The target is a DRBM domain-containing protein from Polyporales: MAFPAAPPGTANSFFDRTGTHRFENPDHGGRKYLPQVNEWSVGTITWVCERSGGFDHLPQWDAYPVWRGEELKQFHASGQSKQRAKEDAAKKMATSGHC

The starting nanobody, numbered sequentially along its chain, is: QVQLVESGGGSVQAGGSLRLSCAASGNIRSIRLVGWFRQAPGKEREGVAALSKFLGRTYYADSVKGRFTVSLDNAKNTVYLQMNSLKPEDTALYYCAASTGLEIDNELDESEYDYWGQGTQVTVSA

In silico complex, binder last:
């Protein structure tokens, strides 16, 4: 593998899971996805953030989750703040069908 | 536990080109960002270019935009800096650096970087 692979021990990838967790939908009065995904992970997720452009007063940020050491860049999202980018990335992860 | 080795420095006349290489070895799976920095005599070290390994995004100092290009060869674990239209003010010791950080606020800020090469000299004559 040329890019970072799944954690040592050849454990199942996040994408090998059949998701069973039901998230509240923020659009229908539920909580935001980021805190829900963090709770679901029980401390096994970290969020990578990079400033990807924009002016200092109009920044652009990219974020994606790292779950149990697996870099889940497929759930990458951009936003005008770290929090917005993380929230949108969390939405992609929460709605992926693998949590 | 990451080792970085730069190569490709040298002397060239203004308007010329050079390509620097940065070969990475050791625990390279943890690297998220690779950057190029330079330090001219009597000046502070400054960020030149950076590349995000997982996102493929590139970042450039204003002084080099349009002239320098950073790229990655995953098979060789090597990052390149293609420097075109070189100017005497590009004369400096060029360093490769790598970051394992999770939150990067400024890809061209040396404080974001954990591992450093020893540098390769680029000299551009008028």
């Amino acid at each position: 593998m040329a890019f970072p692979a799944a954690p040592p021990g050849t454990a199942n990838s996040f994408f090998d899971r059949t998701g069973t967790h039901r998230f509240e939908n923020p659009d229908h009065g539920g909580r935001k996805y980021l805190p829900q995904v963090n709770e679901w992970s029980v401390g096994t997720i970290t969020w990578v953030c990079e400033r990807s452009g924009g002016f200092d007063h109009l920044p652009q940020w990219d974020a994606y989750p790292v779950w149990r050491g697996e870099e889940l860049k497929q759930f990458h999202a951009s936003g005008q703040s770290k929090q917005r980018a993380k929230e949108d990335a969390a939405k992609k992860m929460a709605t992926s069908g693998h949590c | 536990q990451v080792q970085l080795v730069e190569s490709g420095g040298g002397s060239v006349q203004a308007g010329g080109s050079l390509r620097l290489s940065c070969a990475a070895s050791g625990n390279i799976r943890s690297i998220r960002l690779v950057g190029w920095f330079r330090q001219a005599p009597g000046k502070e070290r400054e960020g030149v270019a950076a590349l995000s390994k997982f996102l493929g995004r590139t970042y450039y100092a204003d002084s080099v935009k349009g002239r320098f290009t950073v790229s990655l060869d995953n098979a060789k674990n090597t990052v390149y800096l293609q420097m075109n239209s070189l100017k005497p003010e590009d004369t400096a010791l060029y360093y490769c650096a790598a970051s394992t950080g999770l939150e990067i606020d400024n890809e061209l800020d040396e404080s974001e970087y954990d591992y450093w090469g020893q540098g390769t000299q680029v000299t551009v004559s008028a």

Every structure and effect described here comes from computer prediction, not measurement.

Would I regret ordering Leu55Arg + Tyr59Pro + Glu103Asp? In the nanobody's CDR2, Leu55 rests on the target's Asp62, Tyr64 and His76, and Tyr59 hydrogen-bonds to its Glu50. In CDR3, Glu103 forms salt bridges with target Lys82 and Lys86. Probably: predicted binding gets worse, so the starting design remains the reference, the best so far. No reliable complex emerges. Proline cannot supply tyrosine's hydrogen bond and aspartate has less reach than glutamate, but any of the three could be responsible.

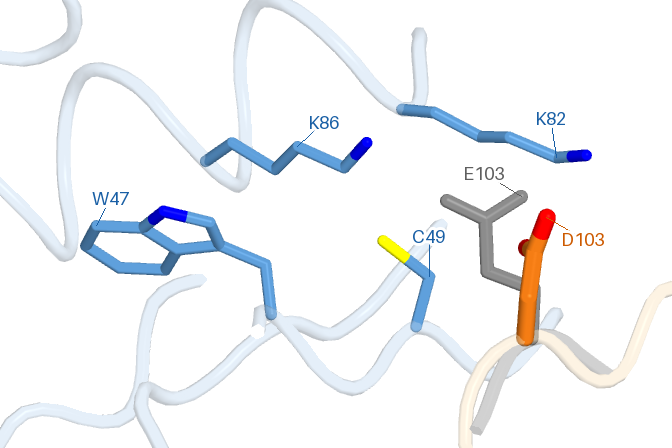
Glu103Asp overlaid on the reference pose near target Lys82 and Lys86, with the old side chain gray, the new one orange and target residues blue. In every panel, a dashed line is a polar contact in that particular model; a bond that most other predictions lack is treated as absent in the text.

Does Ile104Asp + Glu107Thr + Ser111Glu, all in CDR3, compromise recognition? Ile104 bonds backbone to backbone with target Cys49 and Arg51 and leans on Glu50. Glu107 sits near that same acid, while Ser111 has no lasting contact. Yes, predicted recognition suffers, and the mutant is dropped. Its placement is uncertain, but putting aspartate beside target Glu50 may cost more than removing Glu107's charge saves.

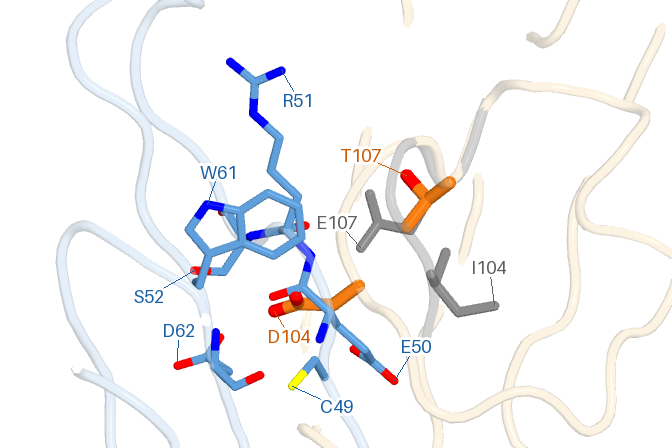
Ile104Asp and Glu107Thr overlaid on the reference pose, with target Cys49, Glu50 and Arg51.

Is Ser52Tyr + Leu102Met + Ile104His a stronger or weaker binder than the reference? The nanobody's Ser52 hydrogen-bonds to target Glu50. Leu102 touches target Thr46 and, like Ile104, pairs its backbone with Cys49. Weaker, by prediction, so it is set aside. There is no dependable structure to inspect, though a tyrosine ring could crowd the space that serine occupies.

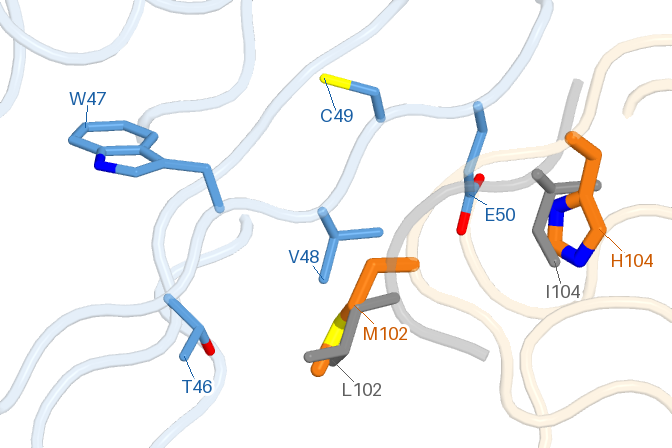
Leu102Met and Ile104His beside the target strand from Thr46 to Glu50.

Would Lys53Leu be an order I'd regret? This CDR2 lysine only grazes Phe3, near the target's N-terminus. No, predicted binding improves, and this becomes the reference. Leu53 settles against Phe3, as do the nanobody's Ala24, Ile28 and Val34, while Leu55 loses target Tyr64. Replacing a charge with a hydrocarbon probably makes a more welcoming patch for the aromatic ring.

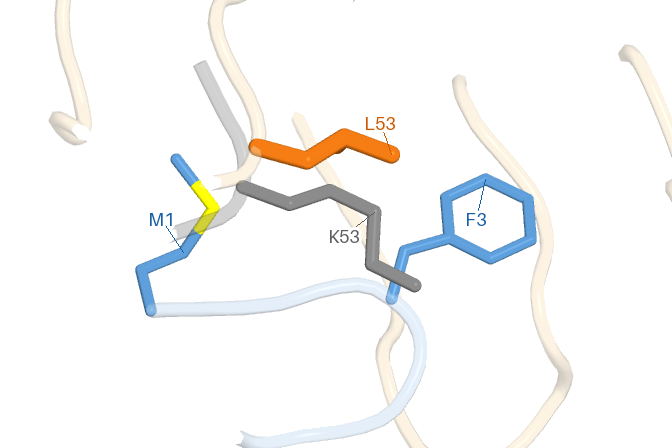
Lys53Leu with target Met1 and Phe3.

Does recognition suffer with Ile28Phe + Arg29Val + Leu51Tyr? In CDR1, Ile28 touches target Phe3 and Arg29 brushes Pro4; in CDR2, Leu51 lies against target Met1. No, predicted recognition is about the same, and the reference stays. None of the new side chains keeps a steady contact. The nanobody's Leu53 gains a backbone hydrogen bond to target Lys73, and Phe54 trades Lys73 for Val48, which may offset the losses.

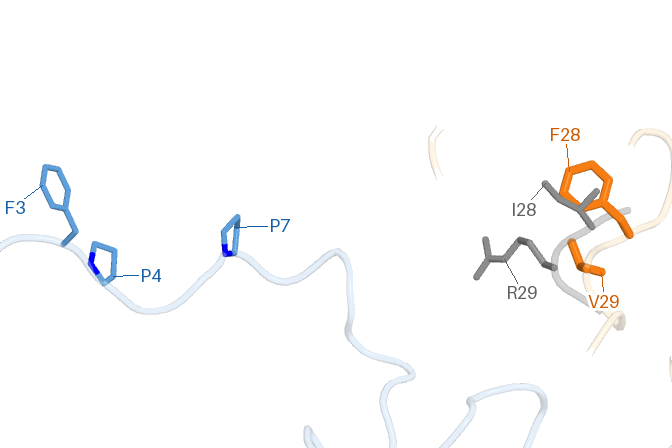
Arg29Val and Ile28Phe with target Phe3, Pro4 and Pro7.

Which describes Arg32Ile + Arg57Lys + Asp105Gln, stronger or weaker? Each old residue makes a salt bridge: Arg32 in CDR1 with target Glu71, Arg57 with target Asp62, and Asp105 with target Lys82. Arg32 also lies on target Val48. Much weaker, the prediction says, and it is discarded. No clear binding mode remains, plausibly because two charges vanish while the third changes shape.

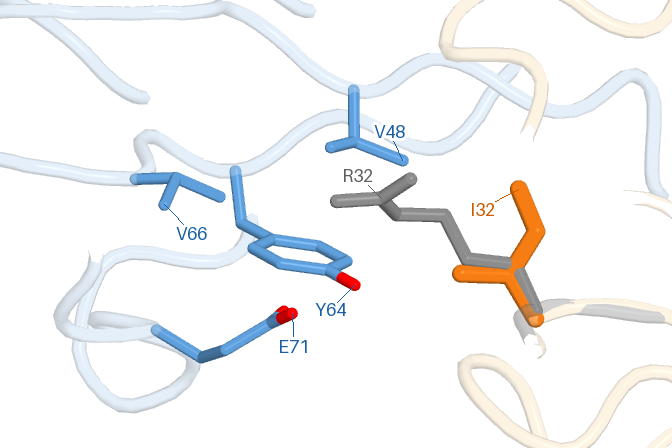
Arg32Ile overlaid on the reference pose, with target Val48, Tyr64 and Glu71.

Would I be sorry to order Leu53Thr + Arg57Lys + Glu103Thr? Leu53 sits against target Phe3, while Arg57 and Glu103 pair with the target's Asp62 and two lysines, respectively. Probably: predicted binding falls sharply, and the reference holds. The complex is too uncertain to read. Threonine offers less oily surface at 53 and no charge at 103, and either could matter.

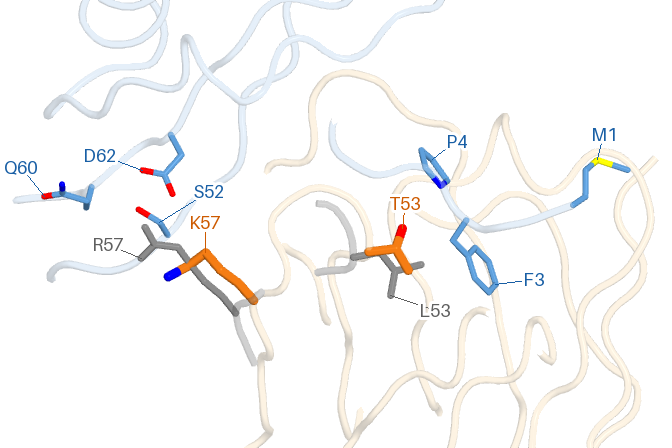
Leu53Thr and Arg57Lys with target Phe3, Ser52 and Asp62.

Is recognition compromised by Phe54Asn + Leu102Glu + Glu103Trp? Phe54, in CDR2, contacts target Tyr64 and Lys73. Leu102 and Glu103 run along target Thr46 and Cys49, with Glu103 reaching the lysines. Yes, severely in the prediction, so nothing carries forward. With no trustworthy structure, I can only suspect the loss of two hydrophobic side chains and a well-placed acid.

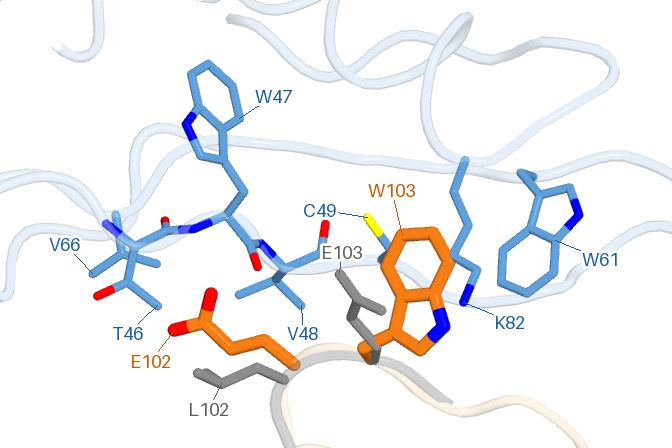
Glu103Trp and Leu102Glu overlaid on the reference pose, with target Thr46, Cys49 and Lys82.

Does Leu53Pro bind more strongly than the reference, or more weakly? The leucine's partner is target Phe3. Far more weakly, as modelled, so leucine stays. This one change leaves no convincing complex. Since lysine also supports a complex while hardly touching Phe3, the likelier problem is that proline's rigid backbone distorts CDR2.

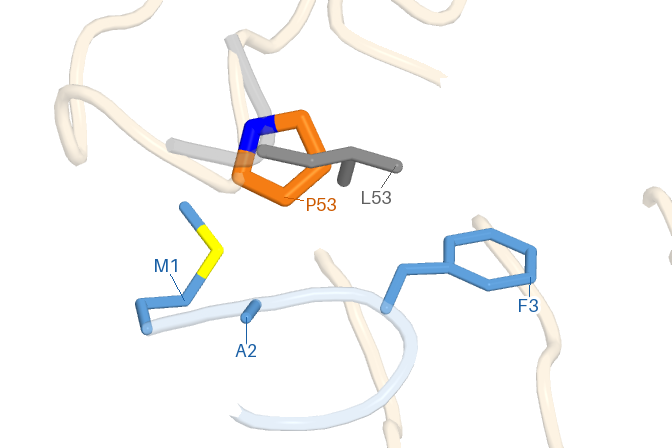
Leu53Pro overlaid on the reference pose, with target Met1, Ala2 and Phe3.

Is Phe54Ile + Tyr59Leu a purchase I'd regret? These CDR2 rings serve different partners: Phe54 meets target Tyr64 and Lys73, and Tyr59 meets target Glu50 and Ser52. Probably: predicted binding is far worse, and I keep the reference. The nanobody finds no settled position. Both replacements are hydrophobic, which suggests that a flat ring or tyrosine's hydroxyl matters here.

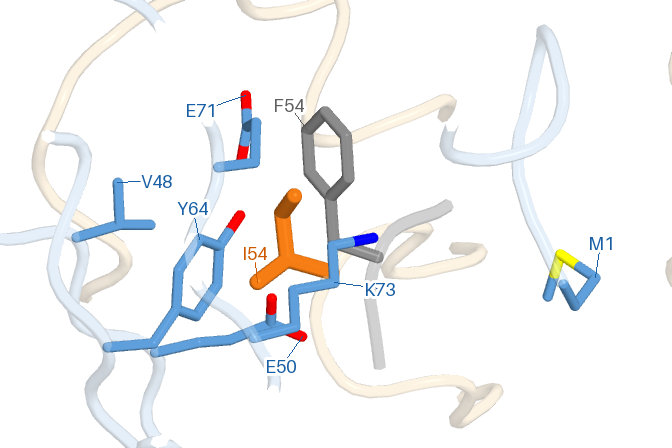
Phe54Ile overlaid on the reference pose, with target Val48, Tyr64 and Lys73.

Does Glu103Leu alone harm recognition? The glutamate rests on target Cys49 and bridges to Lys82 and Lys86. Yes, predicted recognition drops steeply, and the mutant is rejected. No credible complex forms, and this time only one residue can be blamed. Leucine cannot pair with lysine, so the lost charge is the likely cause. The earlier aspartate mutant had other changes too, leaving open whether a shorter acid would do.

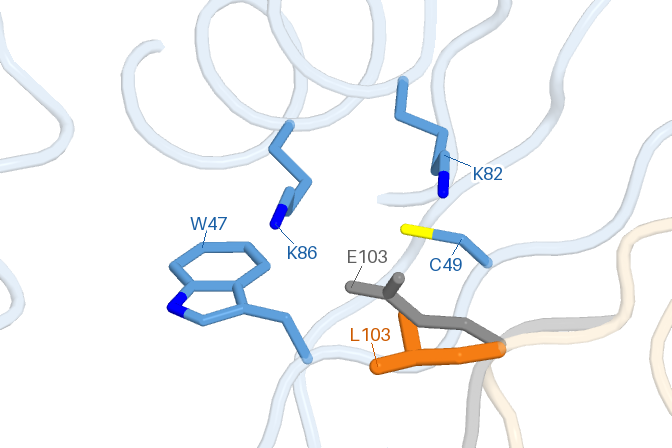
Glu103Leu overlaid on the reference pose, with target Cys49, Lys82 and Lys86.

Stronger or weaker: where does Leu102Tyr + Glu107Arg land? Leu102 touches target Thr46 and shares a backbone bond with Cys49, while Glu107 faces the like-charged target Glu50. Stronger, by prediction, and it is the new reference. Tyr102 keeps leucine's contacts and adds target Val48. Arg107 forms a salt bridge with Glu50 and hydrogen-bonds to the target's Arg51 backbone. A few CDR2 contacts slip, but broader packing and relief of repulsion probably outweigh them, in unknown shares.

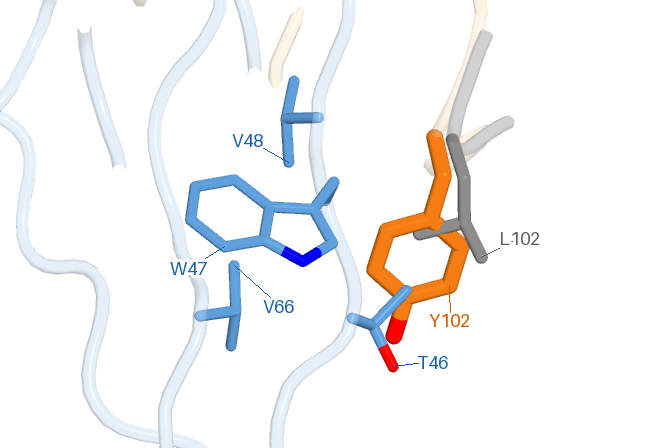
Leu102Tyr with target Thr46, Trp47, Val48 and Val66.

Would I regret ordering Val34Leu + Gly56Asp + Asp105Arg? In this reference, Val34 in CDR1 and Gly56 in CDR2 have no steady partners, and Asp105 lies against target Trp61. No, predicted binding improves, and all three carry forward. Leu34 reaches target Phe3, Asp56 skims Met1 and Ala2, and the nanobody's Asn74 hydrogen-bonds to the Phe3 backbone. Arg105 stays on Trp61 despite nearing the target's positive Arg51. A better hold on the target's N-terminus may explain the gain.

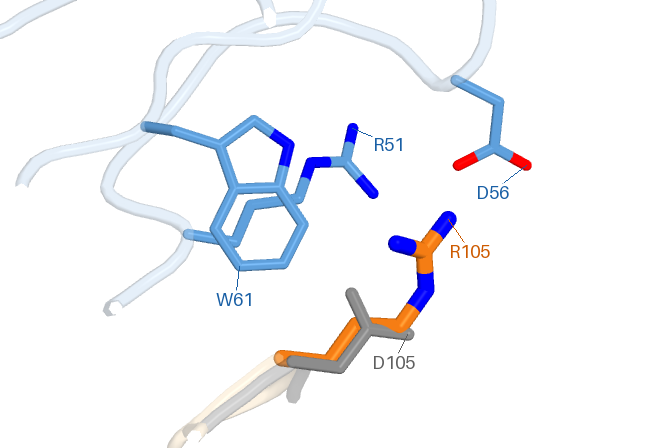
Asp105Arg with target Arg51, Asp56 and Trp61.

Does Ser111Lys interfere with recognition? This CDR3 serine has no regular partner on the target. No, predicted recognition is essentially unaffected, and the reference stands. Lysine finds no partner either, so its charge probably just meets solvent.

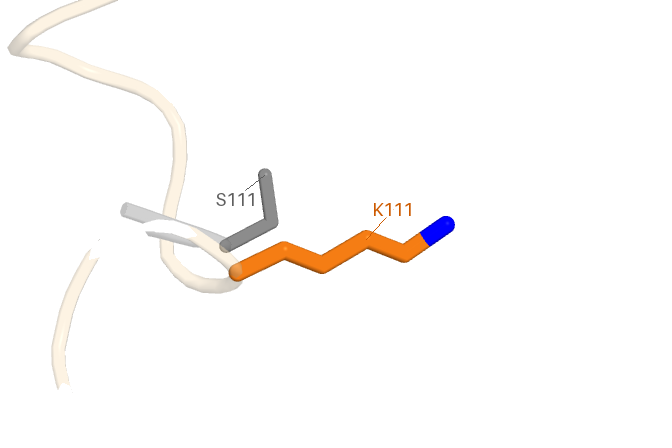
Ser111Lys, with no target residue close enough to draw.

Is Phe54His + Tyr102Trp the stronger binder or the weaker? Phe54 now nestles among target Val48, Glu50, Asp62, Ala63, Tyr64 and His76, while Tyr102 covers Thr46 and Val48. Much the weaker, as predicted, and it goes no further. No pose is well supported. Both replacements are aromatic, but histidine may be too small and polar for its site, or tryptophan too bulky.

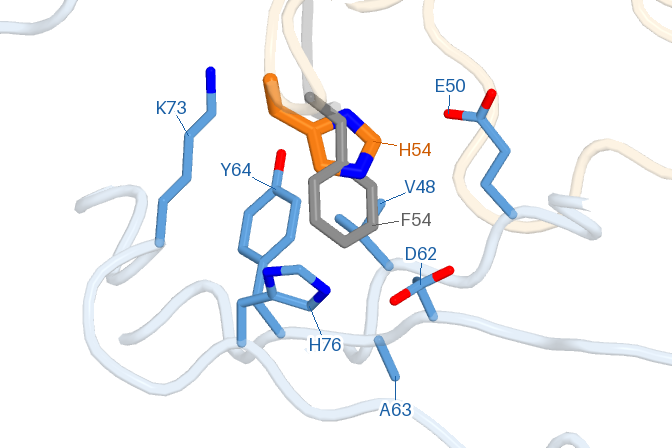
Phe54His overlaid on the reference pose, with target Val48, Asp62, Tyr64 and His76.

Would ordering Thr58Ile + Tyr102Ser + Arg105Trp be cause for regret? Thr58 in CDR2 brushes target Met1, Tyr102 lies along the strand at target Thr46, Val48 and Cys49, and Arg105 rests on target Trp61. Not really: predicted binding is about level, so the reference is kept. Ile58 gains a firmer contact with Met1, and Trp105 stays on Trp61. Ser102 loses Thr46 but retains Val48 and the Cys49 backbone bond, suggesting that this position does not strictly need a ring.

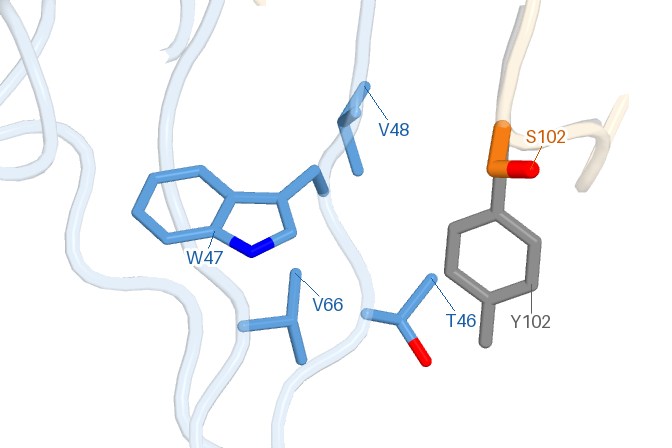
Tyr102Ser with target Thr46, Val48 and Val66.

Does Arg32Gly + Tyr102Thr undermine recognition? Arg32 lies on target Val48, hydrogen-bonds to Tyr64 and pairs with Glu71, and Tyr102 also covers Val48. Yes, predicted recognition is badly compromised, and the mutant is dropped. No reliable complex is left. Because serine was tolerated at 102, I suspect the missing arginine, although threonine's branching could also contribute.

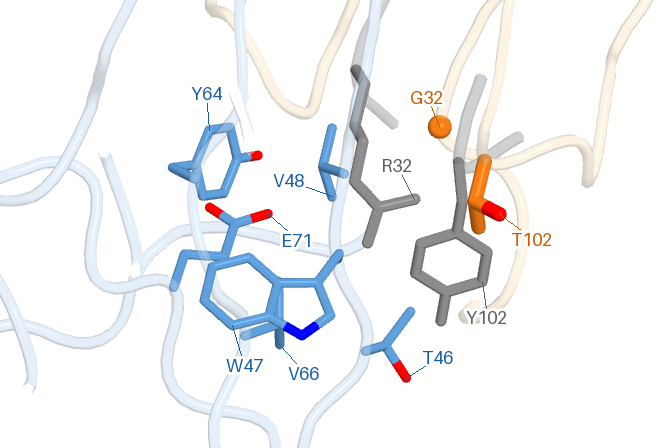
Tyr102Thr and Arg32Gly overlaid on the reference pose, with target Val48, Tyr64 and Glu71.

Is Ile28Val + Gly101Leu + Arg107Gln stronger or weaker than the reference? Ile28 touches target Phe3, Gly101 in CDR3 has no lasting partner, and Arg107 engages target Glu50 and the Arg51 backbone. Stronger, by prediction, so it becomes the reference. Val28 and Leu101 make no steady contacts, while Gln107 hydrogen-bonds to both of arginine's partners. The nanobody's Arg57 and Tyr59 gain bonds to the target's Ser52 backbone, though Arg32 loses its bond to Tyr64. Position 107 apparently needs no positive charge, but the gain cannot be assigned to one mutation.

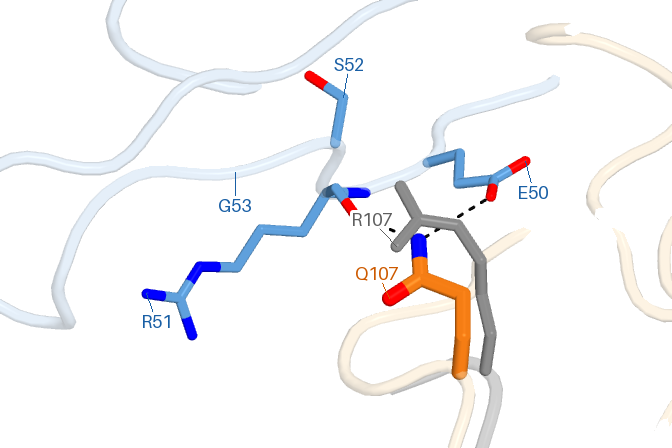
Arg107Gln with target Glu50, Arg51, Ser52 and Gly53.

That mutant is the best overall, predicted to bind far better than the starting nanobody and with a confidently modelled interface. Relative to the start, it carries Ile28Val + Val34Leu + Lys53Leu + Gly56Asp + Gly101Leu + Leu102Tyr + Asp105Arg + Glu107Gln.

Its sequence is: QVQLVESGGGSVQAGGSLRLSCAASGNVRSIRLLGWFRQAPGKEREGVAALSLFLDRTYYADSVKGRFTVSLDNAKNTVYLQMNSLKPEDTALYYCAASTLYEIRNQLDESEYDYWGQGTQVTVSA

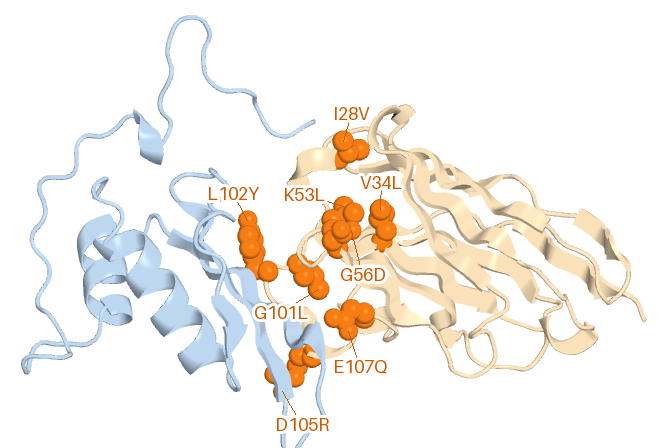
The whole final complex, with the target pale blue, the nanobody pale orange and side chains that differ from the start as orange spheres.

The predictions favor a binder that lays CDR3 along the target strand from Thr46 to Ser52, with positions 102 and 104 bonding to the backbone of Cys49 and Arg51. Tyrosine suits 102, though leucine and serine also fit, and isoleucine is the only residue shown to work at 104. Glutamate at 103, facing target Lys82, is the best-supported side-chain requirement. Position 105 accepts varied side chains against target Trp61. Around target Glu50, the favored partners are hydrogen-bond donors: serine at binder position 52 and glutamine or arginine at 107.

Outside CDR3, the predictions favor Phe54 on the target surface around Tyr64 and Arg32 paired with target Glu71, supported by the binder's Leu55, Arg57 and Tyr59. Every mutant altering these fares worse, though always with other changes present. Leucine beats lysine at 53, even if its contact with target Phe3 is not among the final design's main ones. The clearest things to avoid are proline at 53 and swapping the acid at 103 for a hydrophobic residue, followed more tentatively by acids near target Glu50 and any loss of Phe54 or Arg32.